Student: How does a binder grip a mostly helical patch where methionines, alanines, a proline and a valine lie among acidic side chains and a histidine? It has to cover greasy surface without leaving polar groups stranded. The target is a PCRF domain-containing protein from a Chloroflexota bacterium, and the binder is a nanobody, numbered sequentially along its chain.

The target sequence is MIDRLEAIARRYHEIEQEMARPEVAMDHEKVTRLAREQRTLRETVETYDAYRRARQEMERHKGGRPPLWETPQ

The starting nanobody is QVQLVESGGGLVQAGGSLRLSCGASGTISRALGMGWYRQASGKQRELVASIAYGGSTNYADSVKGRFTISRDNAKNTVYLQMNSLKPEDTAVYYCKAVLLLGGEISSYWGQGTQVTVSS

Predicted structure:
């Protein structure tokens, strides 16, 4: 699980570095492709972060109260 | 509609200096990359210098050490300081920008400004 987040974060960083290159920044088609990929990676990282938080709360709640997101409406 | 407006061209003696400016008109979210190209009579347009949003620069070998590109992100303006000008620098200089407008990324060219370096 951490290894997947690290790989995603590495790719996100690589895209940031690529788009910071002045020769790449002048190519709008390449910038568009990189920006699209980066958006997908950001959504994935946010999803994993939410998943990790939910798992950590479940681990804590094995002997305690239920998490807030599981509270009945 | 976005327009790029160049200024600062003209006639100058060899060894002289000029400063080109290029501003983006209209409302834009961000200029992702900005740069200068030039085209001498009878030749293909070539990159002179470019600068990314974060300030990293790239130069053609023929202008390294003589030309300096810079940008003002707040004004969406790019500058080219041209020092130690040579007759072979004579060309039409074009501004190019890659702009973010309303969630879309597109490239734009200016109409060009003539730089003439006399011997």
């Amino acid at each position: 699980m951490i290894d997947r987040l690290e790989a995603i974060a590495r790719r996100y960083h690589e895209i940031e570095q690529e788009m910071a290159r002045p020769e790449v920044a002048m190519d709008h088609e390449k910038v568009t492709r990189l920006a699209r990929e980066q958006r997908t990676l950001r959504e994935t990282v946010e999803t994993y972060d939410a998943y990790r938080r939910a798992r950590q709360e479940m681990e804590r709640h094995k002997g305690g109260r239920p998490p807030l997101w599981e509270t009945p409406q | 509609q976005v327009q790029l407006v160049e200024s600062g061209g003209g006639l100058v003696q060899a060894g002289g200096s000029l400063r080109l400016s290029c501003g983006a008109s209209g409302t834009i979210s961000r200029a992702l990359g900005m740069g200068w190209y030039r085209q001498a009579s009878g030749k293909q347009r070539e990159l002179v210098a470019s600068i990314a949003y974060g300030g990293s620069t790239n130069y053609a070998d023929s202008v390294k050490g003589r030309f300096t590109i810079s940008r003002d992100n707040a004004k969406n303006t790019v500058y080219l300081q041209m020092n130690s000008l040579k007759p072979e620098d004579t060309a039409v200089y074009y501004c190019k920008a890659v702009l973010l407008l309303g969630g879309e990324i597109s490239s734009y060219w200016g109409q060009g400004t003539q730089v003439t370096v006399s011997s």

Tutor: Every structure and binding effect discussed here is a computed prediction, not a measurement. At the start, the binder's CDR2 loop lies against target Pro22 and Met26. From CDR3, Lys96 hydrogen-bonds to the backbone of target Met26, Ser107 hydrogen-bonds to target His28, and Val98 and Ile105 add nonpolar contacts.

Student: The first mutant is Leu32Val/Gly33Asp/Ser56Leu/Ile105Ser. In CDR1, Leu32 and Gly33 only graze the target near its Ala25. Ser56 rests on target Pro22, and Ile105 on target His28 and Val31.

Tutor: Predicted affinity is far lower, and the model finds no convincing placement for the binder. An aspartate beside nonpolar surface and the loss of isoleucine's bulk are both plausible causes.

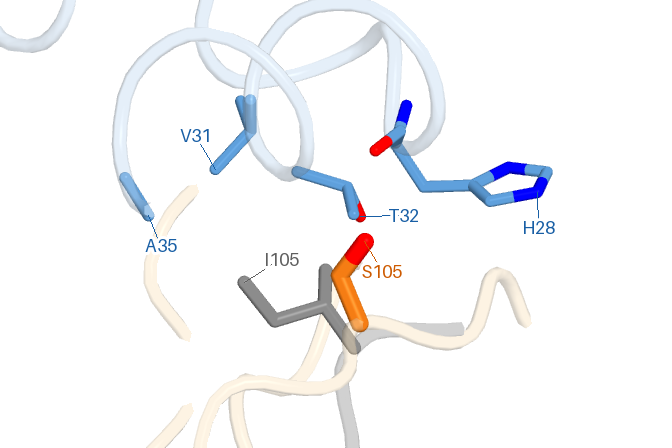
Ile105Ser is overlaid on the earlier pose near target His28 and Val31, with the old side chain gray, the new one orange and target residues blue. Only one of the repeated predictions is pictured each time, with dashes for its possible hydrogen bonds; a bond that most other predictions lack is treated as absent in the text.

Student: What about Gly33Val/Ala52Trp/Ile105Ser/Ser106Tyr, again from the start? Ala52 touches target Pro22, and Ser106 just brushes target His28.

Tutor: This is much less likely to bind, by the model, and has no reliable pose. Valine and tryptophan may crowd places that held tiny residues, though Ile105 is lost again too.

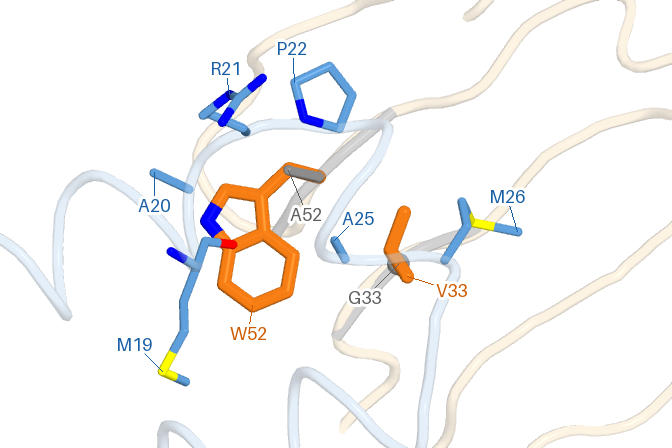
Ala52Trp and Gly33Val are overlaid on the earlier pose beside target Pro22, Ala25 and Met26.

Student: Next is Ser50Pro/Ser56Ala/Asn58Ile/Ser106Gly. Ser50 lies against target Met26, while Asn58 joins Ser56 on target Pro22.

Tutor: The set is predicted to be tolerated, with no real gain, so the starting design stays. Pro50 reaches both target residues, Ala56 and Ile58 stay on the proline, and binder Gly33 gains a backbone hydrogen bond to target Ala25. Making this edge greasier seems to buy little.

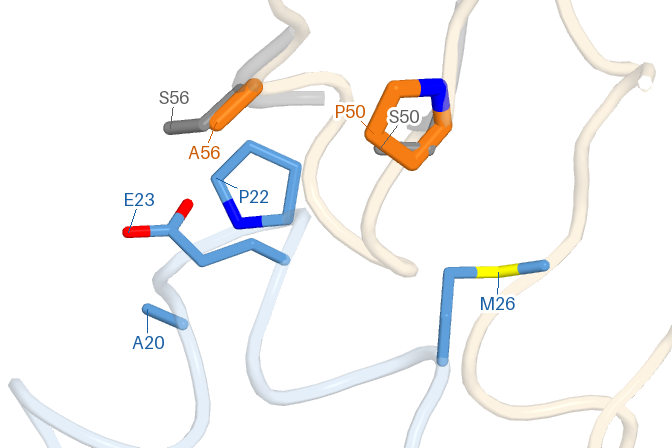
Ser50Pro and Ser56Ala are shown with target Pro22 and Met26.

Student: And Leu32Tyr/Tyr53Phe? Leu32 hardly reaches target Ala25 and Val31, and Tyr53 in CDR2 has no consistent contact.

Tutor: Predicted affinity is higher, making this the best design so far, and both mutations are carried forward. Tyr32 settles against target Met19 and Val31, while Phe53 still has no steady partner. The ring probably covers nonpolar surface that leucine misses, although the two mutations are not tested separately.

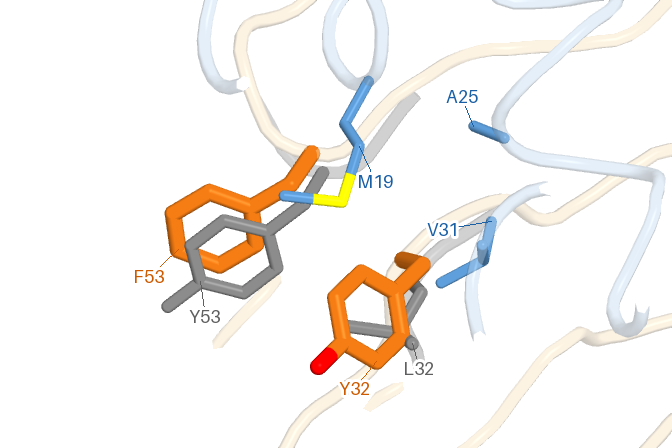
Leu32Tyr and Tyr53Phe are shown with target Met19, Ala25 and Val31.

Student: On that design comes Gly33Leu/Gly35Phe/Thr57Asn/Asn58Lys. Both glycines skim target Met26, Thr57 skims target Pro22, and Asn58 rests on that proline.

Tutor: The modelled interface deteriorates sharply, leaving no dependable pose. Glycine has no side chain, so these positions may provide room for the target's methionine, which leucine and phenylalanine would take away.

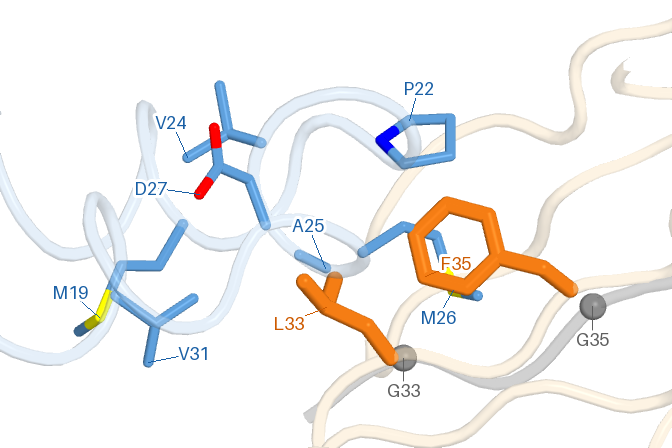
Gly33Leu and Gly35Phe are overlaid on the earlier pose near target Ala25 and Met26.

Student: How does Tyr32Met/Gly33Trp/Ser56Met/Ile105His fare? It replaces the ring on target Met19 and Val31, the glycine by target Ala25, the serine on target Pro22 and the isoleucine on target His28.

Tutor: It is predicted to bind far worse, and the model cannot place it with confidence. Tryptophan probably does not fit at position 33, but several contacts change at once, so the blame is uncertain.

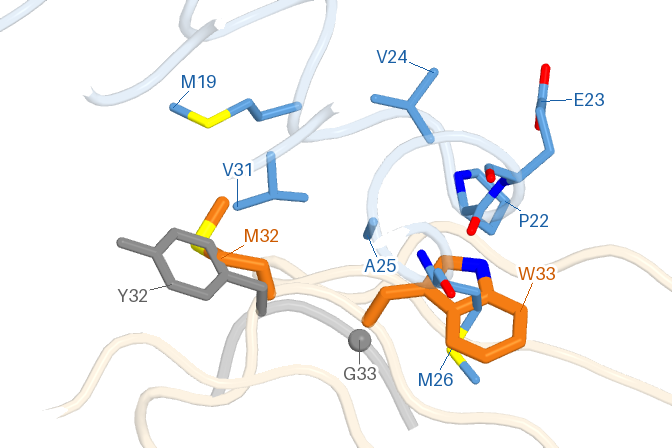
Tyr32Met and Gly33Trp are overlaid on the earlier pose near target Met19, Ala25, Met26 and Val31.

Student: Then Ser50Asn/Ile105Val, changing the serine on target Met26 and the isoleucine on target His28 and Val31?

Tutor: The pair is predicted to be severely damaging. Yet Asn50 adds a hydrogen bond to the backbone of target Pro22, and Val105 keeps both partners and adds target Thr32. Binder Val98 shifts from target Ala25 toward Val31. These contacts do not explain so large a drop, and either mutation could be responsible.

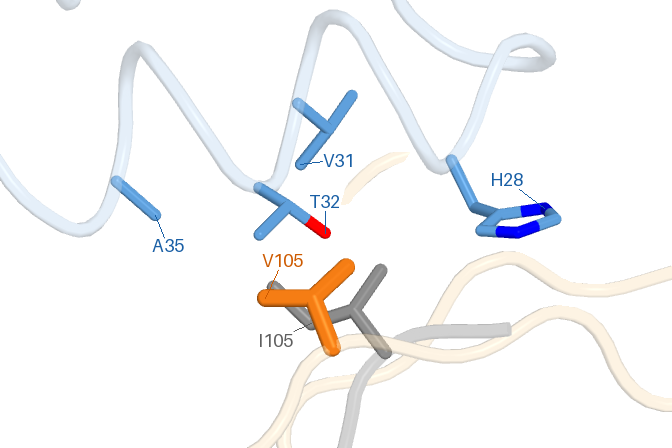
Ile105Val is shown with target His28, Val31 and Thr32.

Student: Consider Arg30Phe/Ala31Ile/Gly102Arg/Ser106Gly. Of these binder residues, only Ser106 has even a slight regular contact, with target His28.

Tutor: Predicted affinity is essentially unchanged, and the mutations are not kept. None of the new residues gains a firm contact, which probably explains their tolerance. Elsewhere, binder Phe53 picks up target Met19 and Ala20 as Tyr32 lets go of that methionine.

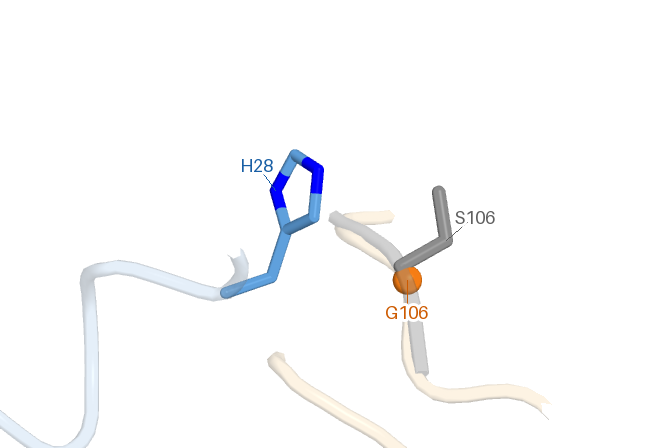
Ser106Gly is shown beside target His28.

Student: What happens with Tyr32Trp/Ser50Thr/Ser56Asn/Asn58His? Tyr32 covers target Met19 and Val31, Ser50 meets target Met26, and the other two flank target Pro22.

Tutor: It is about as likely to bind, by the model, so the best design so far stands. Trp32 keeps tyrosine's partners and adds target Ala25, and Asn56 hydrogen-bonds to the backbone of target Ala20, but binder Ile105 slips off target His28. Position 32 appears to have room for a larger ring.

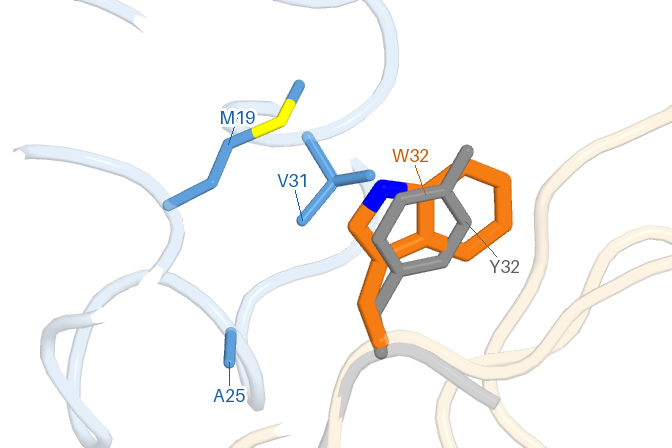
Tyr32Trp is shown with target Met19, Ala25 and Val31.

Student: Take Ala52Pro/Val98Ile/Ser106Asn/Ser107Asn. Ala52 now touches target Ala20 and Pro22, and Val98 sits among target Ala25, Met26 and His28. Ser106 grazes that histidine, and Ser107 hydrogen-bonds to it.

Tutor: The modelled interface deteriorates. Pro52 trades target Pro22 for Ala25, and Ile98 leaves target Ala25 while reaching Asp27 and Val31. Asn107 lacks serine's hydrogen bond. Binder Ile105 gains a backbone hydrogen bond to target His28 but stops packing on it and on target Val31. The extra bulk may displace a closely fitted CDR3.

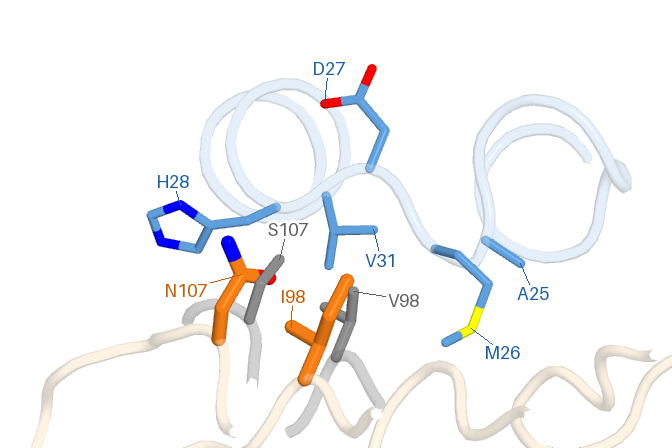
Val98Ile and Ser107Asn are shown with target Met26, Asp27, His28 and Val31.

Student: And Ala52Ser/Gly54Thr/Gly55Asp/Asn58Glu, all in CDR2? Ala52 touches target Ala20 and Pro22, Asn58 touches that proline, and neither glycine has a steady contact.

Tutor: This mutant is predicted to bind better and becomes the best design so far, with all four mutations retained. Ser52 hydrogen-bonds to the backbone of target Ala20, and Thr54 packs against that alanine. Binder Phe53 engages target Met19 and Ala20, and binder Arg30 forms a salt bridge with target Glu16. This wider grip probably outweighs any repulsion between Glu58, still on the proline, and target Glu23. Asp55 has no steady partner, and no single mutation can take the credit.

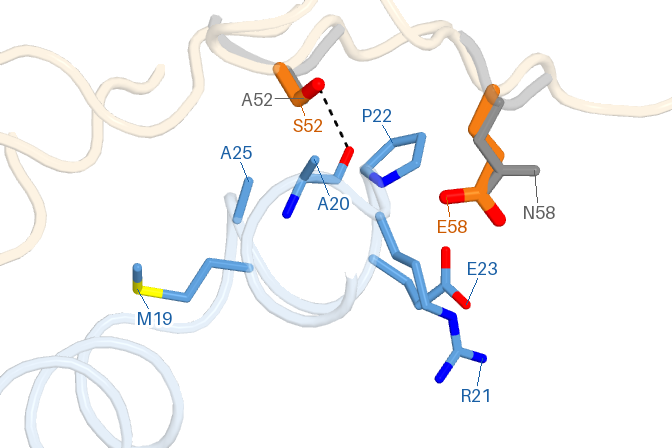
Ala52Ser and Asn58Glu are shown with target Ala20, Pro22 and Glu23.

Student: From there, what of Arg30Phe/Ser50Val/Ser56Val/Val98Gln? Arg30 holds that salt bridge, the serines touch target Met26 and Pro22, and Val98 contacts target Ala25, Met26, His28 and Val31.

Tutor: Predicted affinity is lower. Phe30 gives up the salt bridge and only brushes target Gln73, while both new valines touch target Pro22. Gln98 hydrogen-bonds to the backbone of target Met26 but loses target Ala25 and Val31, and binder Ser107 comes off target His28. Arg30Phe is tolerated in the earlier mutant, where there is no salt bridge to lose, so its cost may depend on the surrounding design.

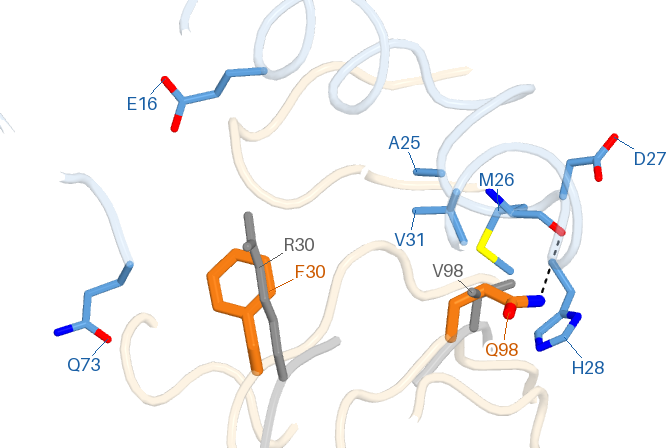
Val98Gln and Arg30Phe are shown with target Glu16, Met26, His28 and Gln73.

Student: Next comes Tyr32Phe/Ser50Thr/Ser52Asn/Thr54Val. Tyr32 lies on target Met19 and Val31, Ser50 on target Met26, and Ser52 and Thr54 on target Ala20.

Tutor: By the model, it is far less likely to bind. The replacements keep most contacts, and Asn52 retains the backbone hydrogen bond, though it no longer packs on the alanine. However, binder Arg30 loses target Glu16, and binder Ser56 loses target Pro22. Small changes may shift the loops enough to break neighbouring contacts, but the size of the drop is not well explained.

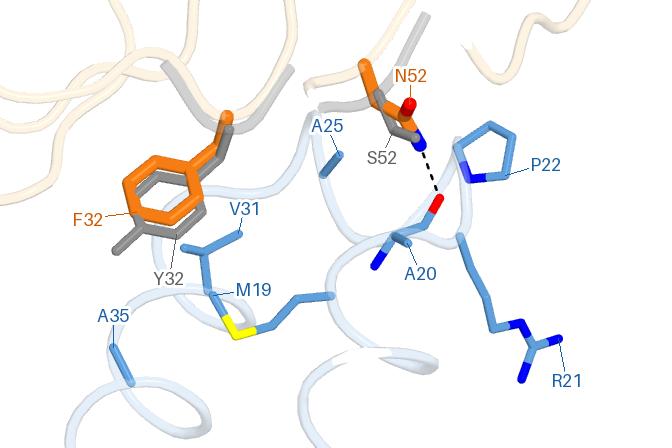
Tyr32Phe and Ser52Asn are shown with target Met19, Ala20 and Val31.

Student: What about Ser56Gly/Val98Glu? Ser56 rests on target Pro22, and Val98 nestles between target Ala25, Met26, His28 and Val31.

Tutor: These are predicted to be damaging. Gly56 only skims the target. Glu98 hydrogen-bonds to target His28 but loses target Ala25, and binder Ser107 stops packing on the histidine. One new hydrogen bond may not repay the cost of stripping water from a charged group in a largely nonpolar spot.

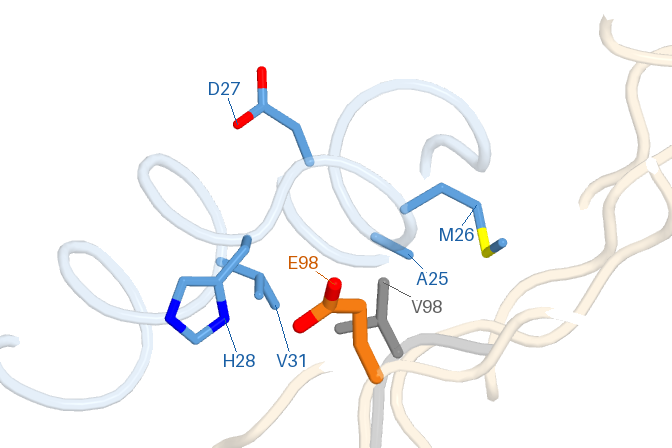
Val98Glu is shown with target Ala25, Met26, Asp27, His28 and Val31.

Student: And Tyr32Phe/Gly33Asp, at the ring on target Met19 and Val31 and the glycine grazing target Ala25 and Met26?

Tutor: Predicted affinity is much lower, with no trustworthy pose. Every mutant replacing Gly33 ends this way, which suggests there is no room for a side chain. Still, it never changes alone, and Phe32 also appears in another mutant predicted to bind far worse.

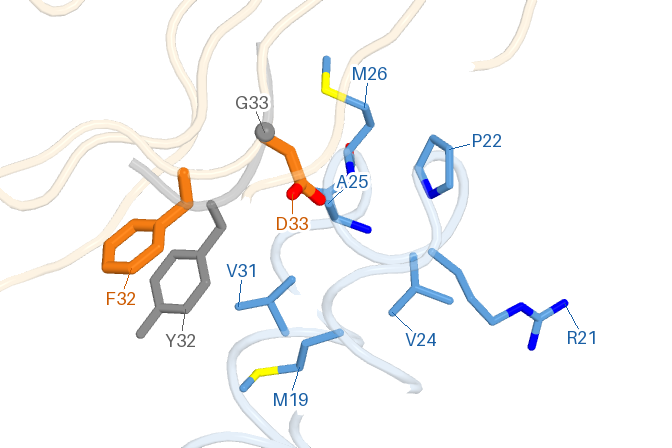
Tyr32Phe and Gly33Asp are overlaid on the earlier pose near target Met19, Ala25, Met26 and Val31.

Student: How about Arg30Trp/Thr54Tyr/Val98Pro/Ser106Phe? Arg30 pairs with target Glu16, Thr54 touches target Ala20, Val98 lies against target Met26 and its neighbours, and Ser106 grazes target His28.

Tutor: The modelled interface deteriorates greatly, and no credible placement emerges. Tryptophan cannot make the salt bridge, proline may distort CDR3, and the added rings may crowd the target. Their effects cannot be separated.

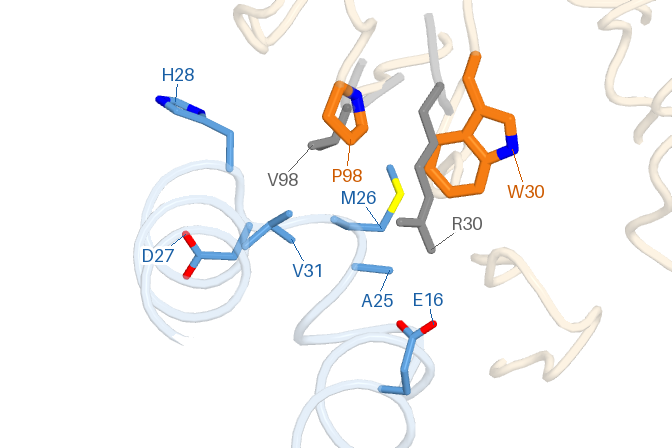
Val98Pro and Arg30Trp are overlaid on the earlier pose near target Glu16, Met26 and His28.

Student: Which design comes out best overall?

Tutor: The one carrying Leu32Tyr/Ala52Ser/Tyr53Phe/Gly54Thr/Gly55Asp/Asn58Glu. It is predicted to bind far better than the start, with moderate confidence in its modelled interface.

Its sequence is QVQLVESGGGLVQAGGSLRLSCGASGTISRAYGMGWYRQASGKQRELVASISFTDSTEYADSVKGRFTISRDNAKNTVYLQMNSLKPEDTAVYYCKAVLLLGGEISSYWGQGTQVTVSS

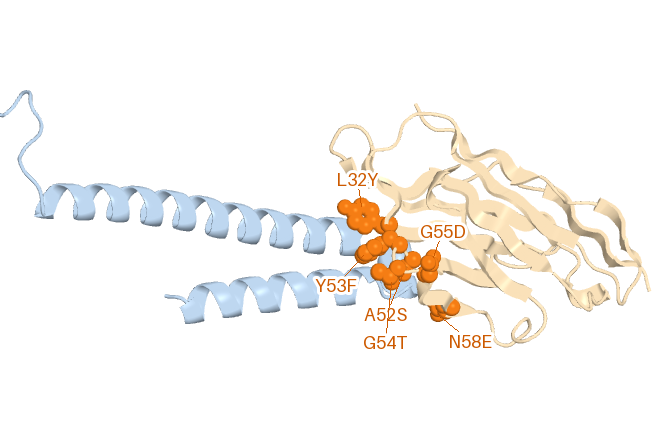
The final complex has the target in pale blue and the binder in pale orange, with side chains that differ from the start as orange spheres.

Student: So what does this target want from a binder?

Tutor: The predictions favor tyrosine, or perhaps tryptophan, at binder position 32 over target Met19 and Val31, with Phe53 alongside. They favor small hydroxyl residues at 52 and 54 against target Ala20, and Arg30 paired with target Glu16. In CDR3, they favor keeping Val98 and Ile105 as nonpolar contacts around target His28 and Val31, with Lys96 bonded to the backbone of target Met26 and Ser107 to the histidine. Binder positions 56 and 58, beside target Pro22, accept several side chains, and position 50 accepts serine, threonine or proline.

They argue against any side chain at binder position 33, against replacing Val98 or Ile105, and against trading close packing for an extra hydrogen bond. Since the mutations always come in groups, these preferences remain inferences.